Biochemist: The target is a GAF domain-containing protein from Comamonadaceae, possibly just one domain of it, and the binder is a 63-residue minibinder.

Target sequence: MLVATSDSADPDLPAAVPEVLKLLRTRLGMDVAFVSQIANGRRTFMAVDNAPDFTLLQAGMSDPVEESWCQRVVEGRLPERMQDAAAYIASGKAPDPGFPIGTHLSTPVRLSGGAIYGTLCCFSRSICVDADIDRLRYTASLLAARLAPTDLGH

Starting design: MKEIIKKLRDIMDDLVMEMGKILENTEGGDPEARKIFKRLFKIFRKLLKIVKKLEKEIEEEKQ

The two are predicted to dock like this:
């Protein structure tokens, strides 16, 4: 039966992403959570949740992908879990972001079929011992499912 | 009202983790796992709507 469902272009899909980021960030006790898209040589912040006292990033901001930590994580040149990101900056493995950063978590958002949409990231200004990368990975799987084949983005 | 919102957010967090686990364990091809995922996501959307209503009421009380 071809049912004309009420869920074509479901208006709750975009609203759910910021709330999922808020849940993730507050559970991890961190300062920023965001989803970025990697496309056309750029990293674009598609959704961001900031702690109330730290509003560095906003959705719609963009930078060249080669300046991003996102691309390095996707390529395996930075680990998904950097408990002390300053050490990676000091060694030259990660570009200096221009602000203090402690713990940084990042995982690829992989669509079905294997295409990389971008990354899900969460970080804090201070070091967070035992930051739970598995929560980030489970959340990325949920986001990827909502970005399934209809969002393969051409 | 803040305590209720916190409890609802805790439930929503549990749902996100369980949905993520289902998706990782099935590679997206298992029809039964997809049915469970769809049911859980529908519940999550309902909770989200309730939480957003309650948060709006708190913001209106600030006026």
């Amino acid at each position: 039966m071809l049912v004309a469902t009420s869920d074509s272009a479901d208006p709750d899909l975009p609203a759910a992403v910021p709330e999922v980021l808020k849940l993730l960030r507050t559970r991890l006790g961190m300062d920023v959570a965001f989803v970025s898209q990697i496309a056309n040589g750029r990293r674009t912040f598609m959704a961001v949740d900031n702690a109330p006292d730290f509003t560095l990033l906003q959705a719609g901001m963009s930078d060249p992908v080669e300046e991003s930590w996102c691309q390095r994580v996707v390529e395996g040149r930075l680990p998904e879990r950097m408990q002390d990101a300053a050490a990676y900056i000091a060694s030259g493995k990660a570009p200096d972001p221009g602000f203090p950063i402690g713990t940084h978590l990042s995982t690829p958002v992989r669509l079905s079929g294997g295409a990389i949409y971008g990354t899900l990231c969460c970080f804090s200004r201070s070091i967070c011992v035992d930051a739970d990368i598995d929560r980030l990975r489970y959340t990325a799987s949920l986001l990827a499912a909502r970005l399934a084949p209809t969002d393969l983005g051409h | 009202m803040k305590e209720i919102i916190k409890k609802l957010r805790d439930i929503m967090d549990d749902l996100v983790m369980e949905m993520g686990k289902i998706l990782e364990n099935t590679e997206g091809g298992d029809p039964e796992a997809r049915k469970i995922f769809k049911r859980l996501f529908k519940i999550f959307r309902k909770l989200l709507k309730i939480v957003k209503k309650l948060e709006k009421e708190i913001e209106e009380e600030k006026q």

How does this design sit on the target?

Structural biologist: Every structure and every effect on binding here comes from computational prediction, with nothing measured. The binder lays two helices against a mostly helical surface. On its first helix, Val16, Met17, Met19, Lys21, Leu23 and Glu24 follow the target helix running from Arg135 to Ala145. Binder Met12 rests on target Leu23, and binder Asp10 and Asp13 face a basic patch made by target Arg27 and Arg135. The second helix supplies Phe37, Phe41, Phe44 and Leu48 for packing, while its Arg45 and Lys49 pair with Asp10 and Asp12 in an acidic target loop.

Biochemist: Each round mutates the incumbent, the best binder so far. Round 1 is D13L+K21R+E24K. Asp13 forms salt bridges with target Arg27 and Arg135. Binder Lys21 and Glu24 lie against target Tyr138, and the glutamate hydrogen-bonds to target Ser141. What happens?

Structural biologist: The variant is predicted to bind worse, and it cannot be placed reliably on the target. Leucine offers the arginines no polar partner, which may contribute, but the mutations cannot be judged separately.

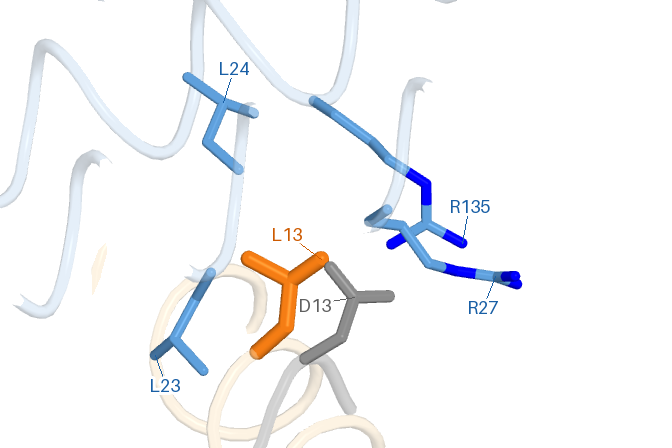
D13L beside target Leu23, Leu24, Arg27 and Arg135, with the old side chain gray, the new one orange and target residues blue. These views use one predicted model apiece and draw its polar contacts as dashes; the text follows the consensus of the predictions, so the two can differ.

Biochemist: Round 2 is K21Y+F44V+L48G. Lys21 touches target Tyr138, binder Phe44 covers target Val20 and Leu23, and binder Leu48 meets target Ala16 and Glu19.

Structural biologist: This is strongly disfavored by the calculation, with no dependable binding geometry. Shrinking neighboring hydrophobic side chains plausibly strips packing from the second helix, though the tyrosine may matter too.

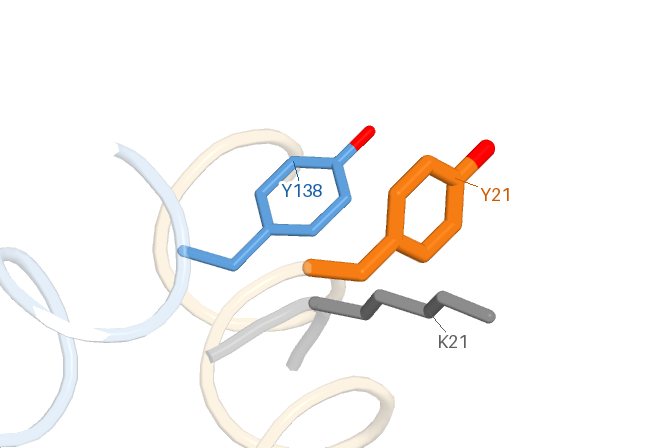
K21Y with target Tyr138.

Biochemist: Round 3 is V16W+G20Q+R45I. Val16 sits against target Thr139 and Leu142, binder Gly20 grazes target Tyr138 and Ser141, and binder Arg45 pairs with target Asp10.

Structural biologist: It is expected to reduce affinity sharply, and its placement is uncertain. Larger side chains at binder positions 16 and 20 might hold the helices off the target, but neither is tested alone here.

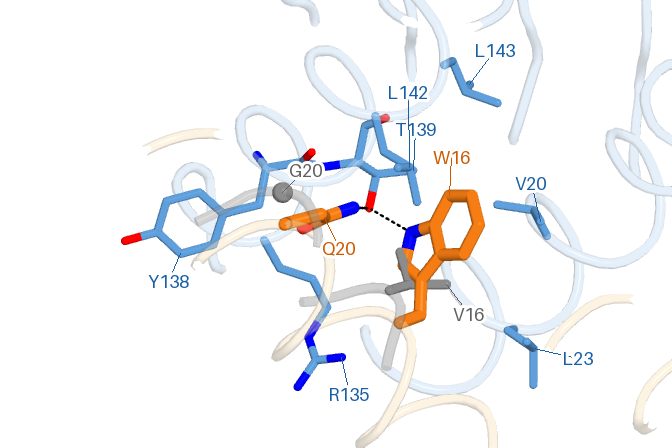
V16W+G20Q among target Val20, Leu23, Arg135, Tyr138, Thr139, Leu142 and Leu143.

Biochemist: What about round 4, M12W+E24L+F37M? Met12 contacts target Leu23, binder Glu24 meets target Tyr138 and Ser141, and binder Phe37 lies over target Leu142 and Ala145.

Structural biologist: It underperforms badly in silico, yielding no trustworthy complex. Leucine cannot keep the hydrogen bond to target Ser141, and tryptophan may be too bulky for position 12, but the blame cannot be divided.

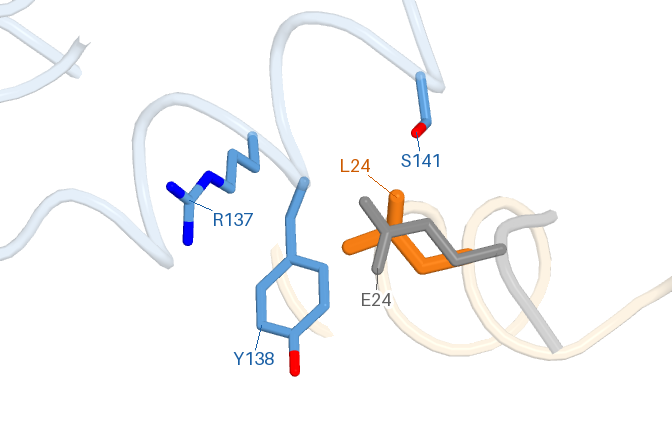
E24L, with the variant laid onto the earlier design's pose, beside target Arg137, Tyr138 and Ser141.

Biochemist: Round 5 is M12R alone, replacing the methionine that rests on target Leu23.

Structural biologist: It is predicted to bind far worse, with no convincing docked arrangement. Here a single mutation is responsible. The likely problem is putting a charge where a nonpolar side chain covers a hydrophobic part of the target, near the basic patch.

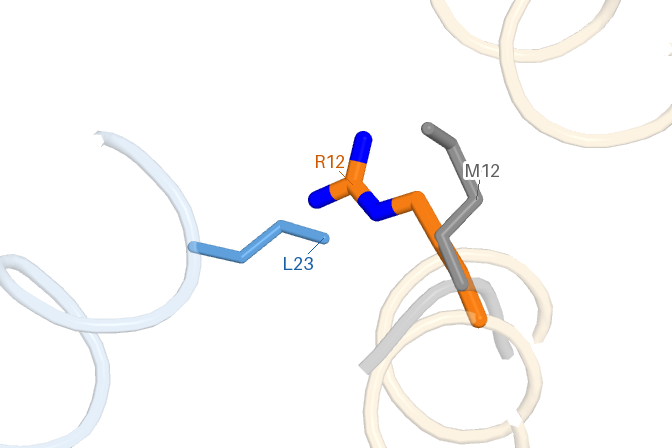
M12R next to target Leu23.

Biochemist: Round 6 is D10W+G20E+R45H. Binder Asp10 pairs with target Arg27, binder Arg45 pairs with target Asp10, and binder Gly20 skims target Tyr138 and Ser141.

Structural biologist: The combination is computed to be very unfavorable, and the new contacts cannot be read with confidence. Giving up salt bridges while adding a charged side chain at a close approach could explain it.

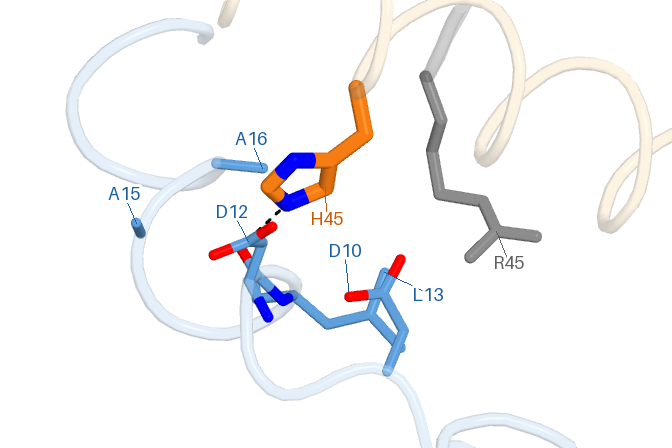
R45H near target Asp10, Asp12, Leu13, Ala15 and Ala16.

Biochemist: Round 7 is M12Q+M19F+F41D. Met12 touches target Leu23, binder Met19 touches target Leu142, and binder Phe41 leans on target Leu13 and Arg146.

Structural biologist: A large loss of affinity is expected, and no reliable pose emerges. Hydrophobic contact residues become polar, and the new aspartate would lie near the target's acidic loop. Either could hurt, as could the stiffer ring at binder position 19.

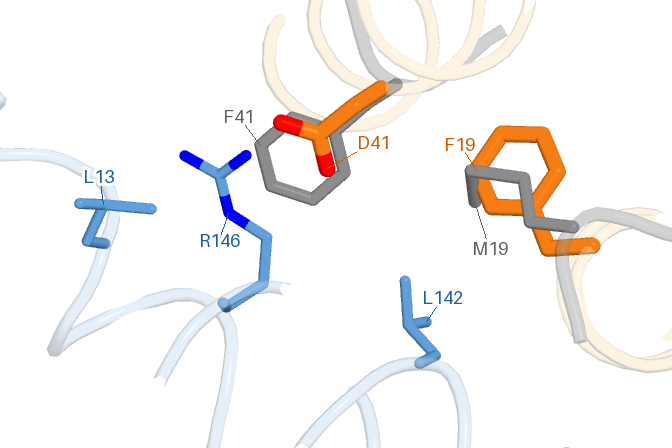
F41D+M19F, with the variant superimposed on the earlier design's pose, beside target Leu13, Leu142 and Arg146.

Biochemist: Round 8 is R9P+D13Y+E24D. Arg9 lies on target Leu23, near the similarly charged target Lys22. Binder Asp13 bridges to the basic patch, and binder Glu24 reaches target Tyr138 and Ser141.

Structural biologist: The calculation heavily disfavors it and leaves the binder's position unresolved. Proline lacks the backbone hydrogen that a helix needs, so it may distort the first helix. The other mutations also remove a charge facing the arginines and shorten a hydrogen-bonding side chain.

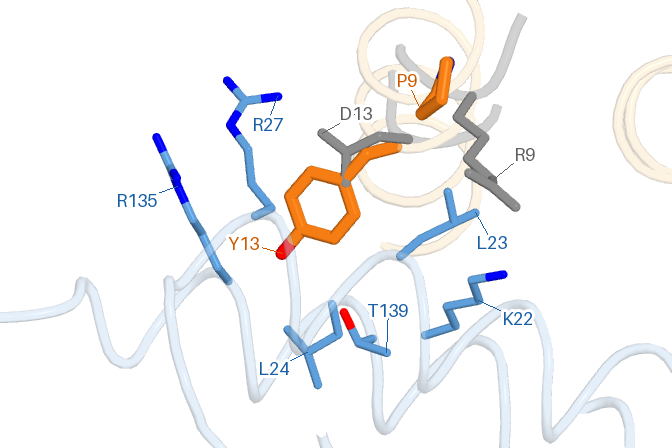
D13Y+R9P with target Lys22, Leu23, Leu24, Arg27, Arg135 and Thr139.

Biochemist: Round 9 is V16A+M19F+K21R. Val16 and Met19 share target Leu142, the valine also meets target Thr139, and binder Lys21 lies along target Tyr138.

Structural biologist: It is predicted to bind much worse, again without a well-defined complex. Each mutation keeps its chemical class, which suggests that shape matters, perhaps around target Leu142.

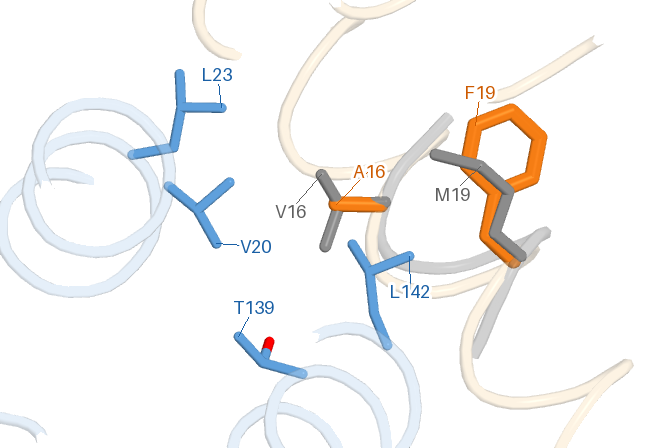
V16A+M19F beside target Val20, Leu23, Thr139 and Leu142.

Biochemist: Round 10 is L48Y, at the leucine touching target Ala16 and Glu19. How does it compare?

Structural biologist: Predicted binding is about the same, so the starting design remains the incumbent. The tyrosine keeps those contacts, touches target Ala15 and hydrogen-bonds to its backbone. There appears to be room for a ring, but added contacts need not bring a gain.

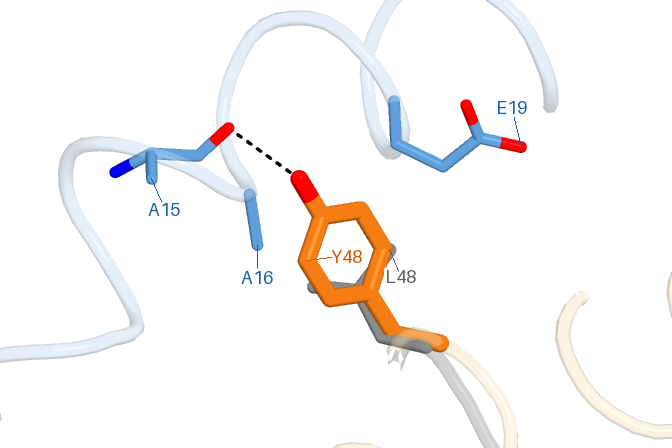
L48Y with target Ala15, Ala16 and Glu19.

Biochemist: Round 11 is R9K+E24Q+K52E. Arg9 rests on target Leu23, binder Glu24 engages target Tyr138 and Ser141, and binder Lys52 just reaches target Glu19.

Structural biologist: This underperforms in silico. Binder Lys9 only brushes target Leu23, and binder Glu52 has no consistent partner. Binder Gln24 keeps the old contacts and adds a hydrogen bond to the backbone of target Arg137. Repulsion between the new glutamate and target Glu19 is one possible cause.

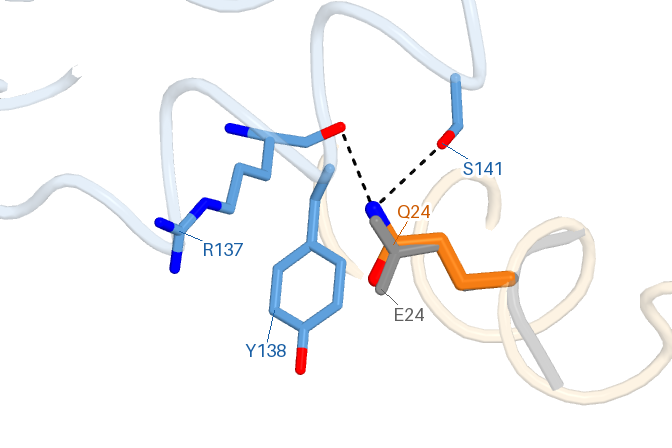
E24Q beside target Arg137, Tyr138 and Ser141.

Biochemist: Round 12 is D13S, at the aspartate salt-bridged to target Arg27 and Arg135.

Structural biologist: It is predicted to bind better and becomes the incumbent. The serine still lies against target Arg27 and hydrogen-bonds to target Arg135 through both side chain and backbone. Meanwhile, binder Asp14 takes up salt bridges with these arginines. A small polar residue seems to work here when a neighbor supplies the charge.

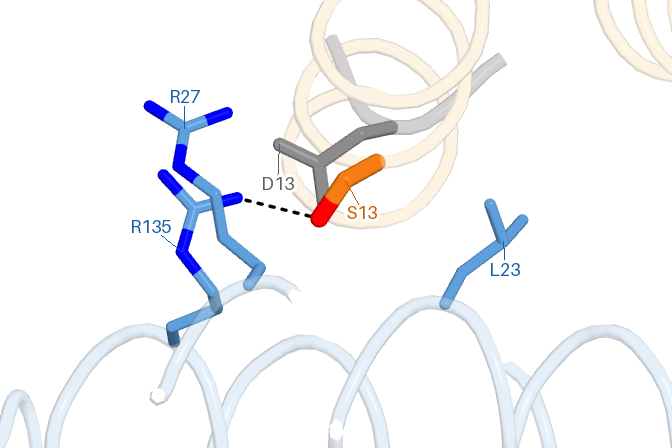
D13S with target Leu23, Arg27 and Arg135.

Biochemist: Round 13 adds F41W. In this incumbent, binder Phe41 contacts target Leu13.

Structural biologist: The mutation is expected to enhance affinity and is carried forward. Tryptophan lies against target Ala16, Leu142 and Arg146 and hydrogen-bonds to target Asp10, while binder Arg45 gains a salt bridge to target Asp12. The indole probably suits this spot because it combines a broad nonpolar face with an NH for the acidic loop.

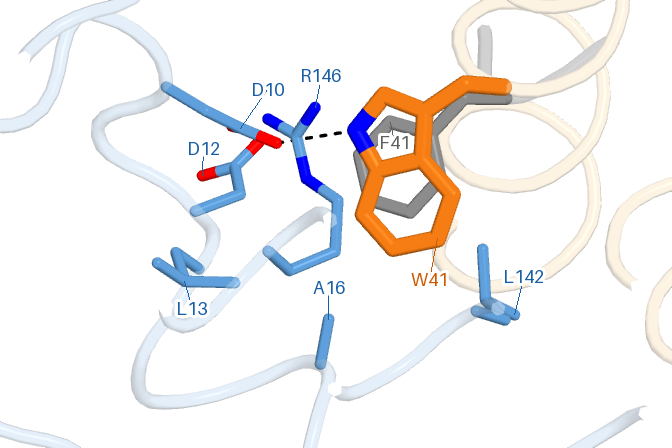
F41W among target Asp10, Asp12, Leu13, Ala16, Leu142 and Arg146.

Biochemist: Round 14 is R9K+S13D+R45I. Arg9 touches target Leu23, binder Ser13 engages the basic patch, and binder Arg45 pairs with target Asp10 and Asp12.

Structural biologist: The set is favored by the calculation and gives the new incumbent. Binder Asp13 recovers its salt bridges, binder Asp14 loses its own, and binder Asp10 loses a backbone hydrogen bond to target Arg27. Binder Lys9 grazes target Leu23 and Arg27, and binder Ile45 rests on target Asp12. Binder Phe37 gains packing against target Ala145 and Arg146, as does binder Trp41 against target Asp10. Closer seating of the second helix may outweigh the lost charge pairs, but this does not show that aspartate alone beats serine.

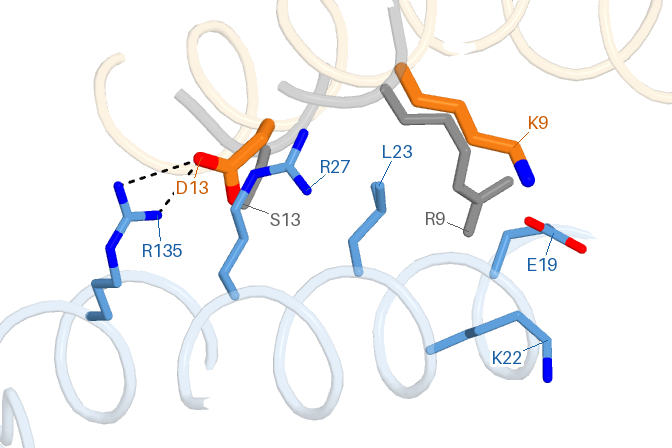
S13D+R9K near target Glu19, Lys22, Leu23, Arg27 and Arg135.

Biochemist: Round 15 is V16Y, at the valine against target Thr139 and Leu142.

Structural biologist: It is computed to be highly unfavorable. The tyrosine keeps those partners, reaches target Val20 and Leu23, and hydrogen-bonds to the backbone of target Leu24. Elsewhere, binder Lys52 loses a salt bridge with target Glu19. The contacts alone don't explain so large a drop, though the ring may wedge into a space better suited to valine.

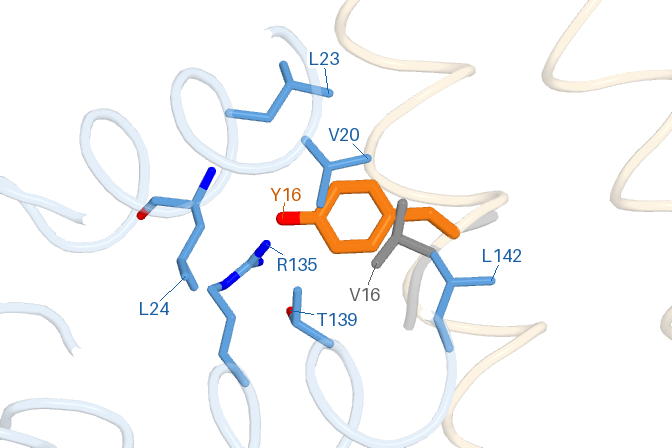
V16Y among target Val20, Leu23, Leu24, Arg135, Thr139 and Leu142.

Biochemist: Round 16 is F44G. That phenylalanine currently covers target Val20.

Structural biologist: The variant is predicted to bind worse. Glycine makes no lasting contact, and binder Val16 loses its packing against target Thr139. Removing the ring probably loosens the hydrophobic center, and glycine may also destabilize the helix.

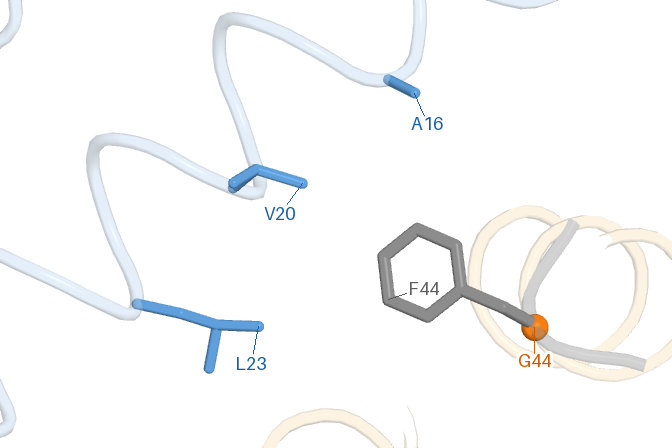
F44G with target Ala16, Val20 and Leu23.

Biochemist: Round 17 is V16A+K21H+E24D. Val16 meets target Thr139 and Leu142, binder Lys21 and Glu24 flank target Tyr138, and the glutamate hydrogen-bonds to target Ser141.

Structural biologist: This is expected to reduce affinity, so the incumbent stays. The histidine and aspartate still touch target Tyr138, but the hydrogen bond is gone, and the alanine hardly reaches target Leu142. Binder Leu23 leaves target Ala145, binder Trp41 trades packing on target Asp10 for target Leu13, and binder Phe44 gains target Leu23. The side chains at 16 and 24 may simply be too short.

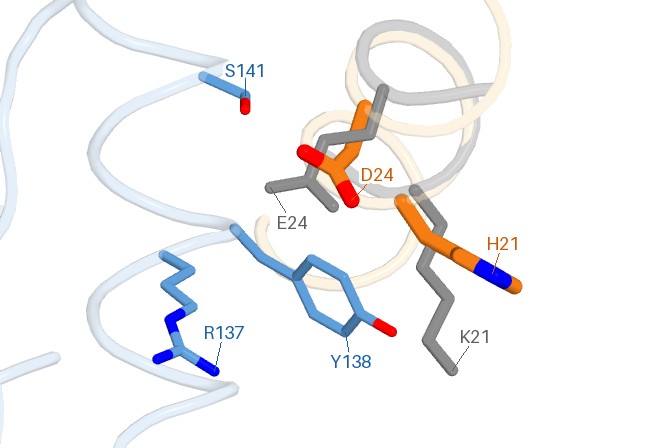
E24D+K21H beside target Arg137, Tyr138 and Ser141.

Biochemist: Round 18 is G28K+F37V+K52R. Gly28, in the binder's loop, has no regular target contact. Binder Phe37 covers target Leu142, Ala145 and Arg146, and binder Lys52 pairs with target Glu19.

Structural biologist: It outperforms the incumbent in silico and replaces it. Binder Lys28 and Arg52 hydrogen-bond to the backbones of target Arg110 and Ala15, respectively, while binder Val37 only skims target Leu142. Binder Arg34 gains a hydrogen bond to target Thr150, and binder Glu24 and Trp41 add packing against target Ser141 and Leu13, respectively. New polar contacts around the rim may offset the lost ring, although no single mutation can take the credit.

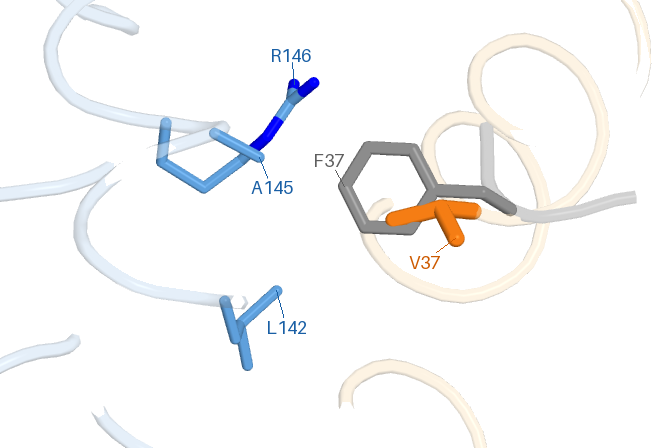
F37V with target Leu142, Ala145 and Arg146.

Biochemist: Which design is best overall?

Structural biologist: The one from round 18, which carries R9K+G28K+F37V+F41W+R45I+K52R, with position 13 back to aspartate. It is predicted to bind far better than the start, and its interface is modelled with confidence.

Final design: MKEIIKKLKDIMDDLVMEMGKILENTEKGDPEARKIVKRLWKIFIKLLKIVRKLEKEIEEEKQ

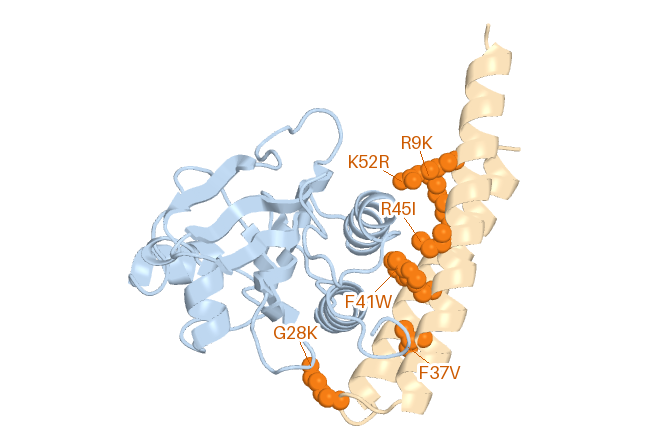
The whole final complex, with the target pale blue, the binder pale orange and side chains that differ from the start as orange spheres.

Biochemist: So what does this target want from a binder?

Structural biologist: The predictions favor a closely fitted hydrophobic center over target Val20, Leu23 and Leu142. On the binder, single mutations support methionine over arginine at 12, compact valine over tyrosine at 16, and phenylalanine over glycine at 44. They also support tryptophan at 41, where it can both pack and hydrogen-bond to target Asp10. Binder Met17, Met19, Lys21 and Leu23 stay along the target helix, though none is tested alone.

Around that center, the predictions favor acidic or small polar residues at binder positions 10, 13 and 14, facing target Arg27 and Arg135, and probably a side chain at 24 long enough to reach target Ser141. Long hydrogen-bond donors at binder positions 28 and 52 are favored as part of a combination. Position 48 accepts leucine or tyrosine, and in the favored combinations 37 needs no ring and 45 no charge.

They argue against positive charge at 12, bulky rings at 16 and removing the side chain at 44. More tentatively, since these come only alongside other mutations, they disfavor large hydrophobic residues at 13, longer side chains at 20, acids at 41 or 52, and proline in the first helix.